Scientist: The target is a bacterial RiboL-PSP-HEPN domain-containing protein, or possibly one domain of it: MGLEDWATRVSGARRAAHNVLAKHESAASRIVLLEDLSKHLSGTPVDVQDYFSEAISCLENELYRSGIVLAWAGHFNVFSEVCFQKHEADIRAARPKWAFKDLAELKELVAESQFLTVAKDVKFTTKAKLRILDGQLSQRNQCAHPTLYRPSMNAAIGYVDDMIRQTLVYLPPPSP

The starting binder is a nanobody, numbered sequentially rather than by an antibody scheme: EVQLVESGGGLVQAGGSLRLSCVASGISDNVFINAWYRQPPGNERDWVATIWVRGTNRADSVKGRFTVSRDNAKNTLYLQMNSLEPEDTATYYCWDFMEKIWGQGTLVTVSS

Predicted starting complex, target first:
Amino acid sequence: MGLEDWATRVSGARRAAHNVLAKHESAASRIVLLEDLSKHLSGTPVDVQDYFSEAISCLENELYRSGIVLAWAGHFNVFSEVCFQKHEADIRAARPKWAFKDLAELKELVAESQFLTVAKDVKFTTKAKLRILDGQLSQRNQCAHPTLYRPSMNAAIGYVDDMIRQTLVYLPPPSP
Amino acid sequence: EVQLVESGGGLVQAGGSLRLSCVASGISDNVFINAWYRQPPGNERDWVATIWVRGTNRADSVKGRFTVSRDNAKNTLYLQMNSLEPEDTATYYCWDFMEKIWGQGTLVTVSS
């Protein structure tokens, strides 16, 4: 084995080690940022902050599927509350056969995917954002059902970050 | 143009009560004032109370003393403040989540 062969193998091993360490440092920094970001969730419904706090705790403990499931639940709770508050009459007009008294009954009556579709139909969200939300719901379903899906650390952190930021859109920005 | 107008602020002694109101000026079908925030002198704006479809919630610092309520017919948000303390001194702002706008603010000063 020549010196060039050794140098190539050493360089490859060093690059692989560096990539693993960089991943962990980036993940740790992103989790701290999630904790800081979640502090702005005050004013959300009673249990939404608990869902996001538990989602972050799951990420800290490498429970990535659980983190995704809880983050979706927190986000969808706020999404559905705001959509219903703004568009209850429009939803009833768009779906006259949906018999419900309030949001709680509606959420028991229809699948989350059906809610997302009516949210687009009443123009609470756009076709482009619906496509994103459908993908996010599909990822949650892969985590919640017995499948072979194993999200990467960075995918789970990114998912929770997206859920928090999408939820914060409904709250005032922090003080300047 | 839609603006939110808070009223009911003023100077009050510790232990006293005030009731804040917030109403939209101008014509808009797309107004829903649902939250109170406050900014103490020299500090950042803090969450006080919010109304959602399922109910209300409040910051721990005001539980048992402050009550948020809403008159849907008048599209008016209220904050009943009881047992006021000097720490409650702040400019109080309402927030409309539909238009994503702040009110102008009303000053509450609680003297000891």
């Amino acid at each position: 084995m020549g010196l060039e062969d050794w140098a190539t193998r050493v360089s490859g091993a060093r690059r692989a080690a560096h990539n693993v360490l960089a991943k962990h440092e980036s993940a740790a920094s992103r989790i701290v940022l999630l904790e800081d970001l979640s502090k702005h969730l005050s004013g959300t419904p009673v249990d939404v902050q608990d869902y996001f706090s538990e989602a972050i705790s799951c990420l800290e403990n490498e429970l990535y599927r659980s983190g995704i499931v809880l983050a979706w639940a927190g986000h969808f709770n706020v999404f559905s509350e705001v959509c219903f508050q703004k568009h209850e009459a429009d939803i009833r007009a768009a779906r006259p056969k949906w018999a419900f008294k309030d949001l709680a009954e509606l959420k028991e009556l229809v699948a989350e995917s059906q809610f997302l579709t009516v949210a687009k139909d009443v123009k609470f969200t756009t076709k482009a954002k619906l496509r994103i939300l459908d993908g996010q719901l599909s990822q949650r379903n892969q985590c919640a059902h017995p499948t072979l899906y194993r999200p990467s650390m960075n995918a789970a952190i990114g998912y929770v970050d997206d859920m928090i930021r999408q939820t914060l859109v409904y709250l005032p920005p922090p003080s300047p | 143009e839609v603006q939110l107008v808070e009223s009911g602020g003023g100077l009050v002694q510790a232990g006293g009560s005030l009731r804040l109101s917030c109403v939209a000026s101008g014509i808009s079908d797309n107004v829903f004032i649902n939250a109170w925030y406050r900014q103490p002198p020299g500090n950042e704006r803090d969450w006080v109370a919010t109304i959602w479809v399922r109910g209300t919630n409040r910051a721990d610092s005001v539980k048992g003393r402050f009550t948020v309520s809403r008159d849907n017919a008048k599209n008016t948000l209220y904050l009943q403040m009881n047992s006021l303390e000097p720490e409650d001194t702040a400019t109080y702002y309402c927030w409309d989540f539909m238009e994503k706008i702040w009110g102008q603010g009303t000053l509450v000063t609680v003297s000891s």

What does the site look like?

Colleague: It combines the target's Ser42 to Val46 stretch, a helical face bearing Glu81, Val82, Gln85 and Lys86, and a proline-rich segment following Val169. The binder's CDR2 reaches the first two, while CDR3 meets the helix and, with framework aromatics, the prolines. All structures and binding outcomes here are computed, not measured.

Scientist: What does N30K do, in CDR1?

Colleague: Predicted binding stays about level. The binder's Asn30 only grazes target Lys86, and lysine does the same, so the added charge finds no evident role.

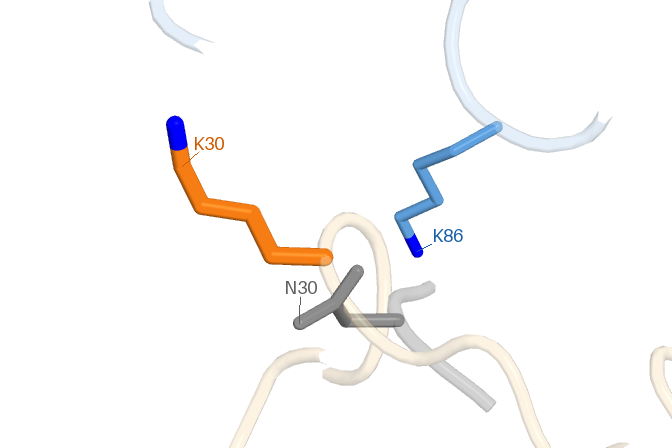
N30K beside target Lys86, with the old side chain gray, the new one orange and target residues blue. The close-ups each come from a single predicted structure, whose polar contacts are dashed; the description keeps to bonds found in a majority of the models.

Scientist: And W52E/V53D, in CDR2?

Colleague: That brings a large predicted loss. The binder's Trp52 lies against target Gly43, Thr44, Pro45, Glu81, Val82 and Leu171, and hydrogen-bonds to the Gly43 backbone. Its neighbour Val53 touches target Glu81 and Gln85, with a backbone hydrogen bond to Glu81. The mutant has no reliable pose. Trading a broad nonpolar surface for acids near Glu81 is a plausible cause, though the substitutions cannot be separated.

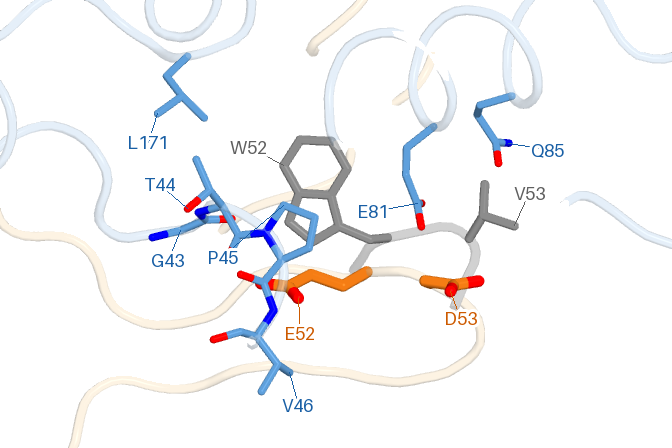
W52E/V53D laid onto the earlier pose, near target Gly43, Pro45, Glu81, Gln85 and Leu171.

Scientist: How about S28G?

Colleague: The prediction is essentially unchanged. Neither serine nor glycine at this CDR1 position keeps any contact with the target.

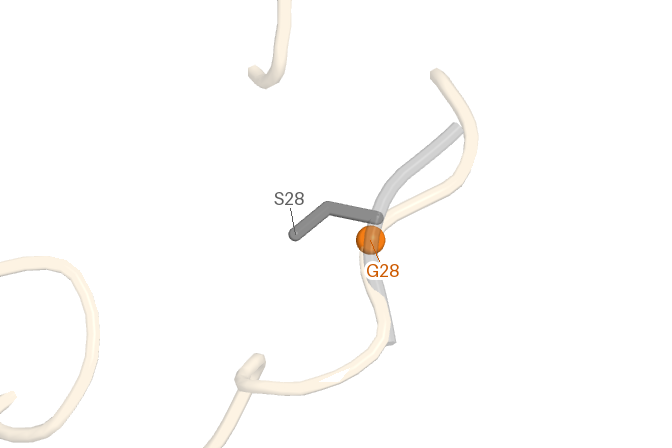
S28G, with no target residue close enough to draw.

Scientist: What happens with N30D/T50N/R54Y/F97V?

Colleague: The predicted loss is large. In the working design, Asn30 and Thr50 merely brush the target. Arg54 in CDR2 forms salt bridges with target Asp47 and Glu81 and a hydrogen bond with Asn77, while Phe97 in CDR3 rests on target Val82 and Gln85. Tyrosine removes the charge and valine shrinks the nonpolar surface, but the mutant cannot be placed confidently, and no single substitution can be blamed.

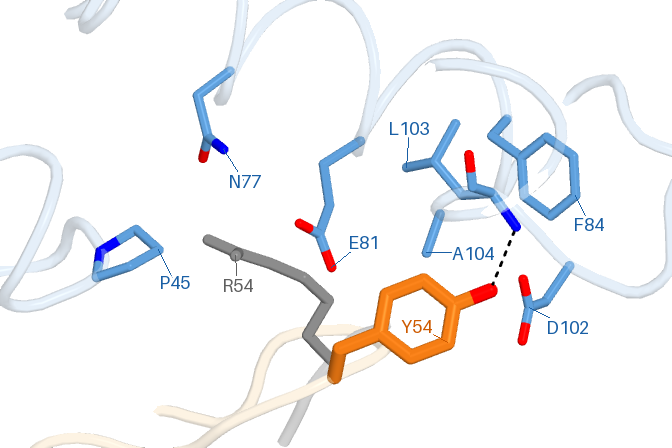
R54Y among target Pro45, Asn77, Glu81 and Phe84.

Scientist: What about V53Y?

Colleague: It makes little predicted difference. Tyrosine still touches target Glu81, reaches Phe84 and Leu103, and hydrogen-bonds to the Leu103 backbone. However, valine's backbone bond to Glu81 and its contact with Gln85 disappear, so the exchanges may cancel out.

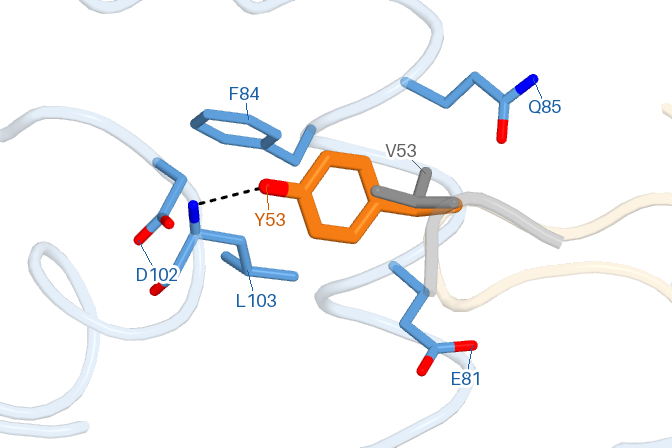
V53Y near target Glu81, Phe84, Gln85 and Leu103.

Scientist: And N57D?

Colleague: A predicted loss. The binder's Asn57, in CDR2, hydrogen-bonds to the backbone of target Thr44, whereas the mutant has no dependable pose. Aspartate is similar in size, but it is charged and lacks the amide's hydrogen-bond donor. Either difference could matter beside the target's backbone.

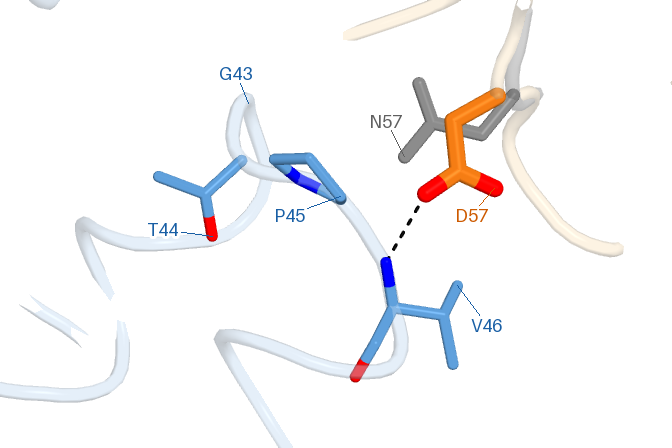
N57D beside target Gly43, Thr44, Pro45 and Val46.

Scientist: How does W95I fare, in CDR3?

Colleague: It comes out roughly even in the predictions. The binder's Trp95 covers target Pro172 and Pro173, while the smaller isoleucine keeps only Pro172. Meanwhile, binder Phe97 moves from target Val82 and Gln85 to Tyr170, and binder Asn30 gains a backbone hydrogen bond to target Lys86. A smaller hydrophobic residue seems tolerable here.

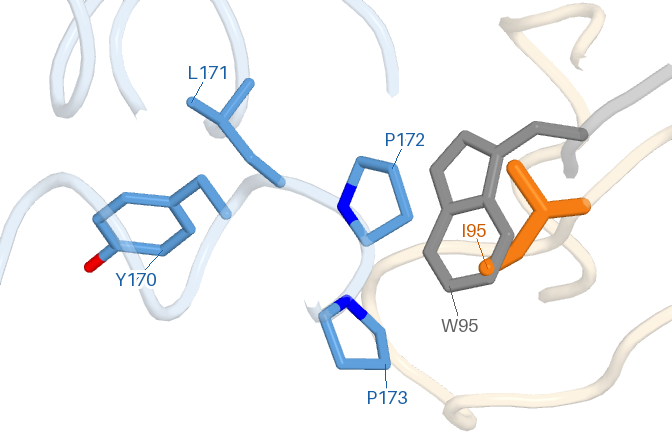
W95I near target Tyr170, Leu171, Pro172 and Pro173.

Scientist: What does T56M change?

Colleague: Hardly anything in predicted binding. This CDR2 position has no lasting target contact with either side chain. Small contact shifts elsewhere bring no net benefit, so the working design is still the starting sequence.

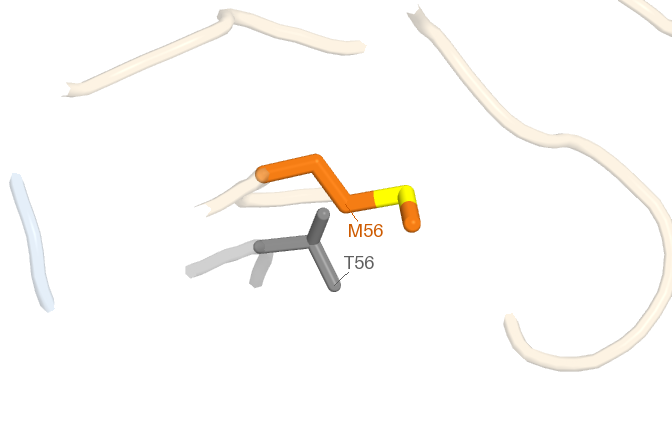
T56M, with no target residue within drawing range.

Scientist: And T50Q/W52Y/T56W/F97R?

Colleague: This mutant shows a large predicted loss, and no convincing pose emerges. Binder Thr50 only skims target Gly43, and Thr56 makes no steady contact, but both become bulkier. The widely engaged Trp52 gets a smaller ring, and Phe97, against target Val82, becomes a charged residue. Poorer nonpolar packing is a reasonable guess, without singling out any substitution.

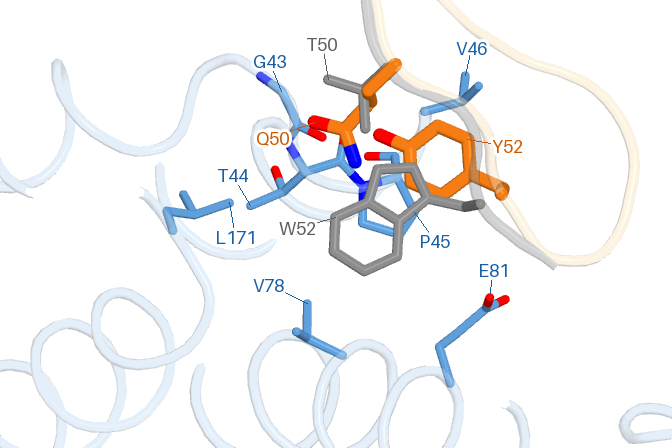
W52Y and T50Q laid onto the earlier pose, near target Gly43, Pro45, Val78, Glu81 and Leu171.

Scientist: What comes of V53T/N57S/W95I/K100M?

Colleague: A large predicted loss, with the binder's placement uncertain. The original residues contact target Glu81, Thr44, Pro172 and Val169, respectively, with Lys100 in CDR3 hydrogen-bonding to the Val169 backbone. Methionine's side chain cannot donate such a bond, and serine has less reach than asparagine. W95I alone is neutral, which points to the other substitutions or the combination.

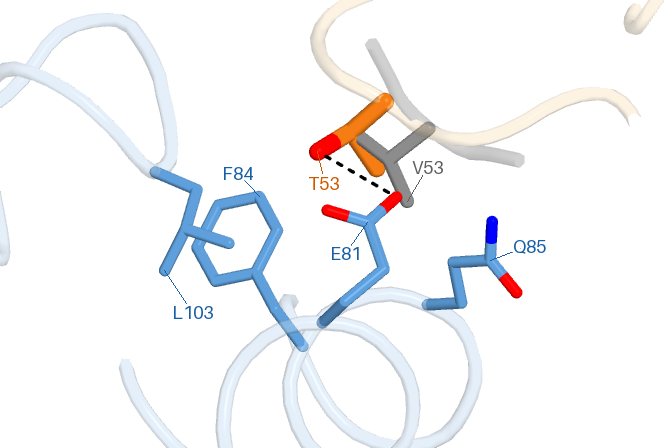
V53T near target Glu81, Phe84, Gln85 and Leu103.

Scientist: How about I33Y/N57D?

Colleague: The outcome is a predicted loss. Binder Ile33, in CDR1, has no steady target contact, and Asn57 supplies the bond to target Thr44. The mutant lacks a trustworthy pose. Since N57D alone behaves similarly, it may account for this, and tyrosine offers no evident rescue.

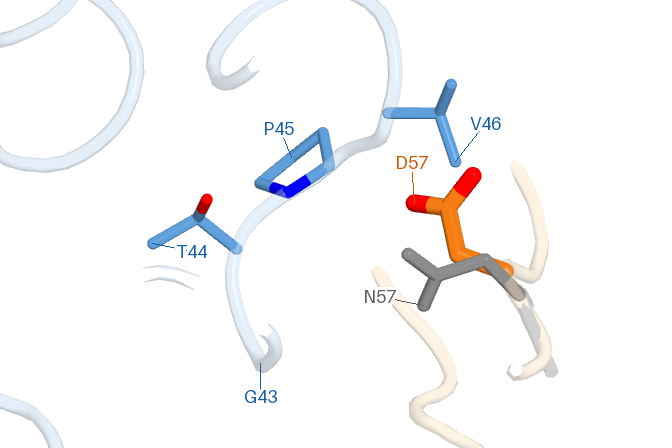
N57D near target Gly43, Thr44, Pro45 and Val46.

Scientist: And I33F/N34M/R54G/M98L?

Colleague: These give a predicted gain and become the working design. The pose shifts, and binder Phe33 settles against target Pro45, Glu81 and Val82, where isoleucine had no hold. Position 34 stays out of contact, Gly54 gives up arginine's salt bridges, and Leu98 in CDR3 touches target Gln85 where methionine touched Lys86.

Elsewhere, binder Trp95 hydrogen-bonds to the target's Tyr170 backbone, and Phe97 leaves target Val82 for Tyr170 and Leu171. The bonds from binder Trp52 and Val53 to target Gly43 and Glu81 are lost. New packing may outweigh the missing polar contacts, but the credit belongs to the group.

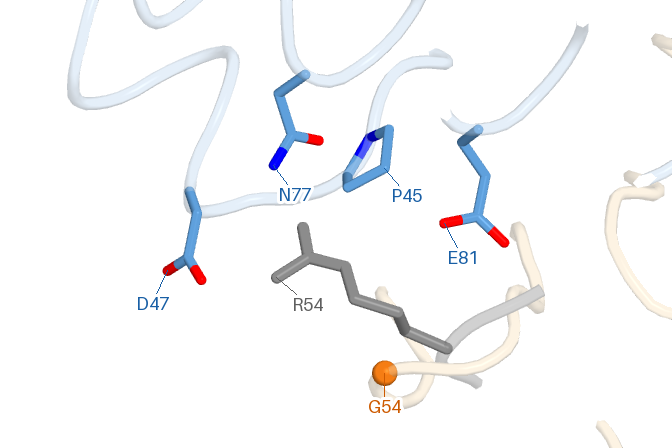
R54G near target Pro45, Asp47, Asn77 and Glu81.

Scientist: What does F32N/V53G do on that background?

Colleague: It yields a predicted gain, and both substitutions are carried forward. Binder Phe32, in CDR1, leans on target Gln85, while Val53 by now only brushes Glu81 and Gln85. Neither replacement keeps a target contact. Instead, binder Phe33 moves from target Pro45 and Val82 to Gln85, and Trp52 picks up target Val78 and Glu81. Smaller neighbours may let these rings seat better.

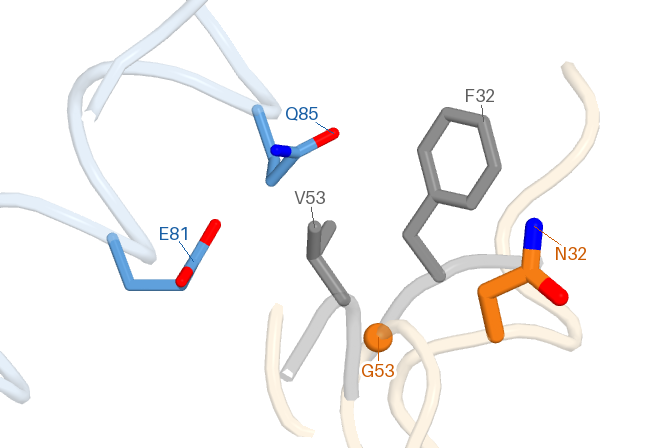
F32N/V53G near target Glu81 and Gln85.

Scientist: And D29A, in CDR1?

Colleague: There is a predicted gain, so alanine joins the working design. Neither residue touches the target steadily, and the contacts do not explain the result.

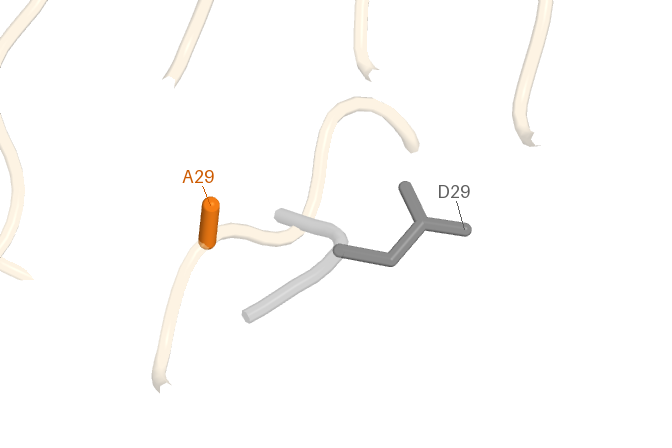
D29A, with no target residue near enough to show.

Scientist: What about L98H?

Colleague: Histidine produces a predicted loss. In the working design, Leu98 now nestles against target Val82, Gln85 and Lys86, with a backbone hydrogen bond to Lys86. Histidine keeps Val82 and Lys86 and reaches Phe124, but drops Gln85 and that bond. The binder's CDR1 gains hydrogen bonds to target Gln85, yet Trp52 loses target Val78 and Val82. The flatter, more polar side chain probably fits this patch less well. Leucine stays.

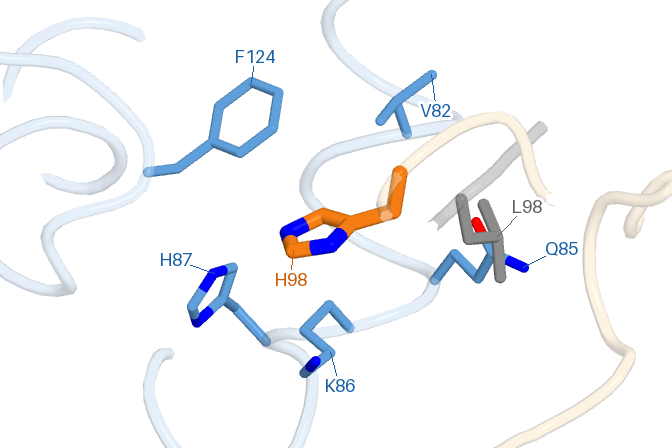
L98H among target Val82, Gln85, Lys86, His87 and Phe124.

Scientist: Which design is best overall?

Colleague: The one carrying D29A/F32N/I33F/N34M/V53G/R54G/M98L, a large predicted gain over the start, with a confidently modelled interface: EVQLVESGGGLVQAGGSLRLSCVASGISANVNFMAWYRQPPGNERDWVATIWGGGTNRADSVKGRFTVSRDNAKNTLYLQMNSLEPEDTATYYCWDFLEKIWGQGTLVTVSS

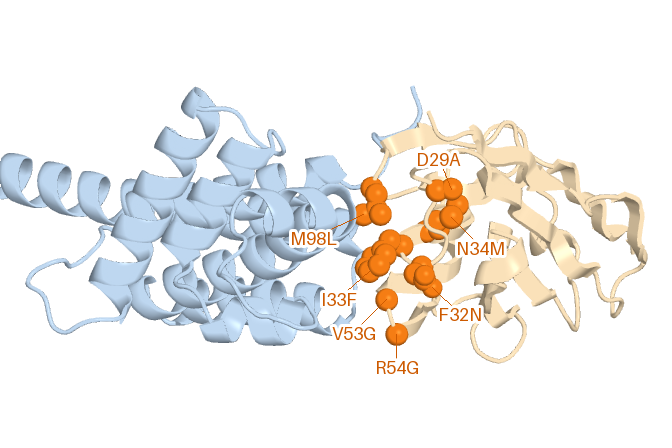
The final complex, with the target pale blue, the binder pale orange and side chains that differ from the start as orange spheres.

Scientist: So what does this target want from a binder?

Colleague: The predictions favor aromatic and aliphatic packing, edged by polar contacts. On the helical face, the binder's Phe33 covers Glu81 and Gln85, Trp52 spans Val78, Glu81, Val82 and nearby Pro45, and Leu98 meets Val82, Gln85 and Lys86. Binder Glu99 adds a salt bridge to target Lys86.

Along the proline-rich segment, the binder's Tyr37, Trp95 and Trp102 surround Pro172, with Phe97 on Leu171 and Lys100 on Val169. At the other edge, binder Trp47 lies on target Ser42 and Gly43, Thr50 hydrogen-bonds to the Gly43 backbone, and Asn57 touches Val46.

The predictions also favor alanine at binder position 29 and, within the combinations tried, asparagine at 32 and glycine at 53 and 54, so Arg54's salt bridges appear dispensable. They argue against aspartate at 57, histidine at 98 and the acidic pair at 52 and 53. Every mutant replacing Trp52 or Phe97 shows a large predicted loss, although always alongside other substitutions, so keeping those rings is the cautious choice.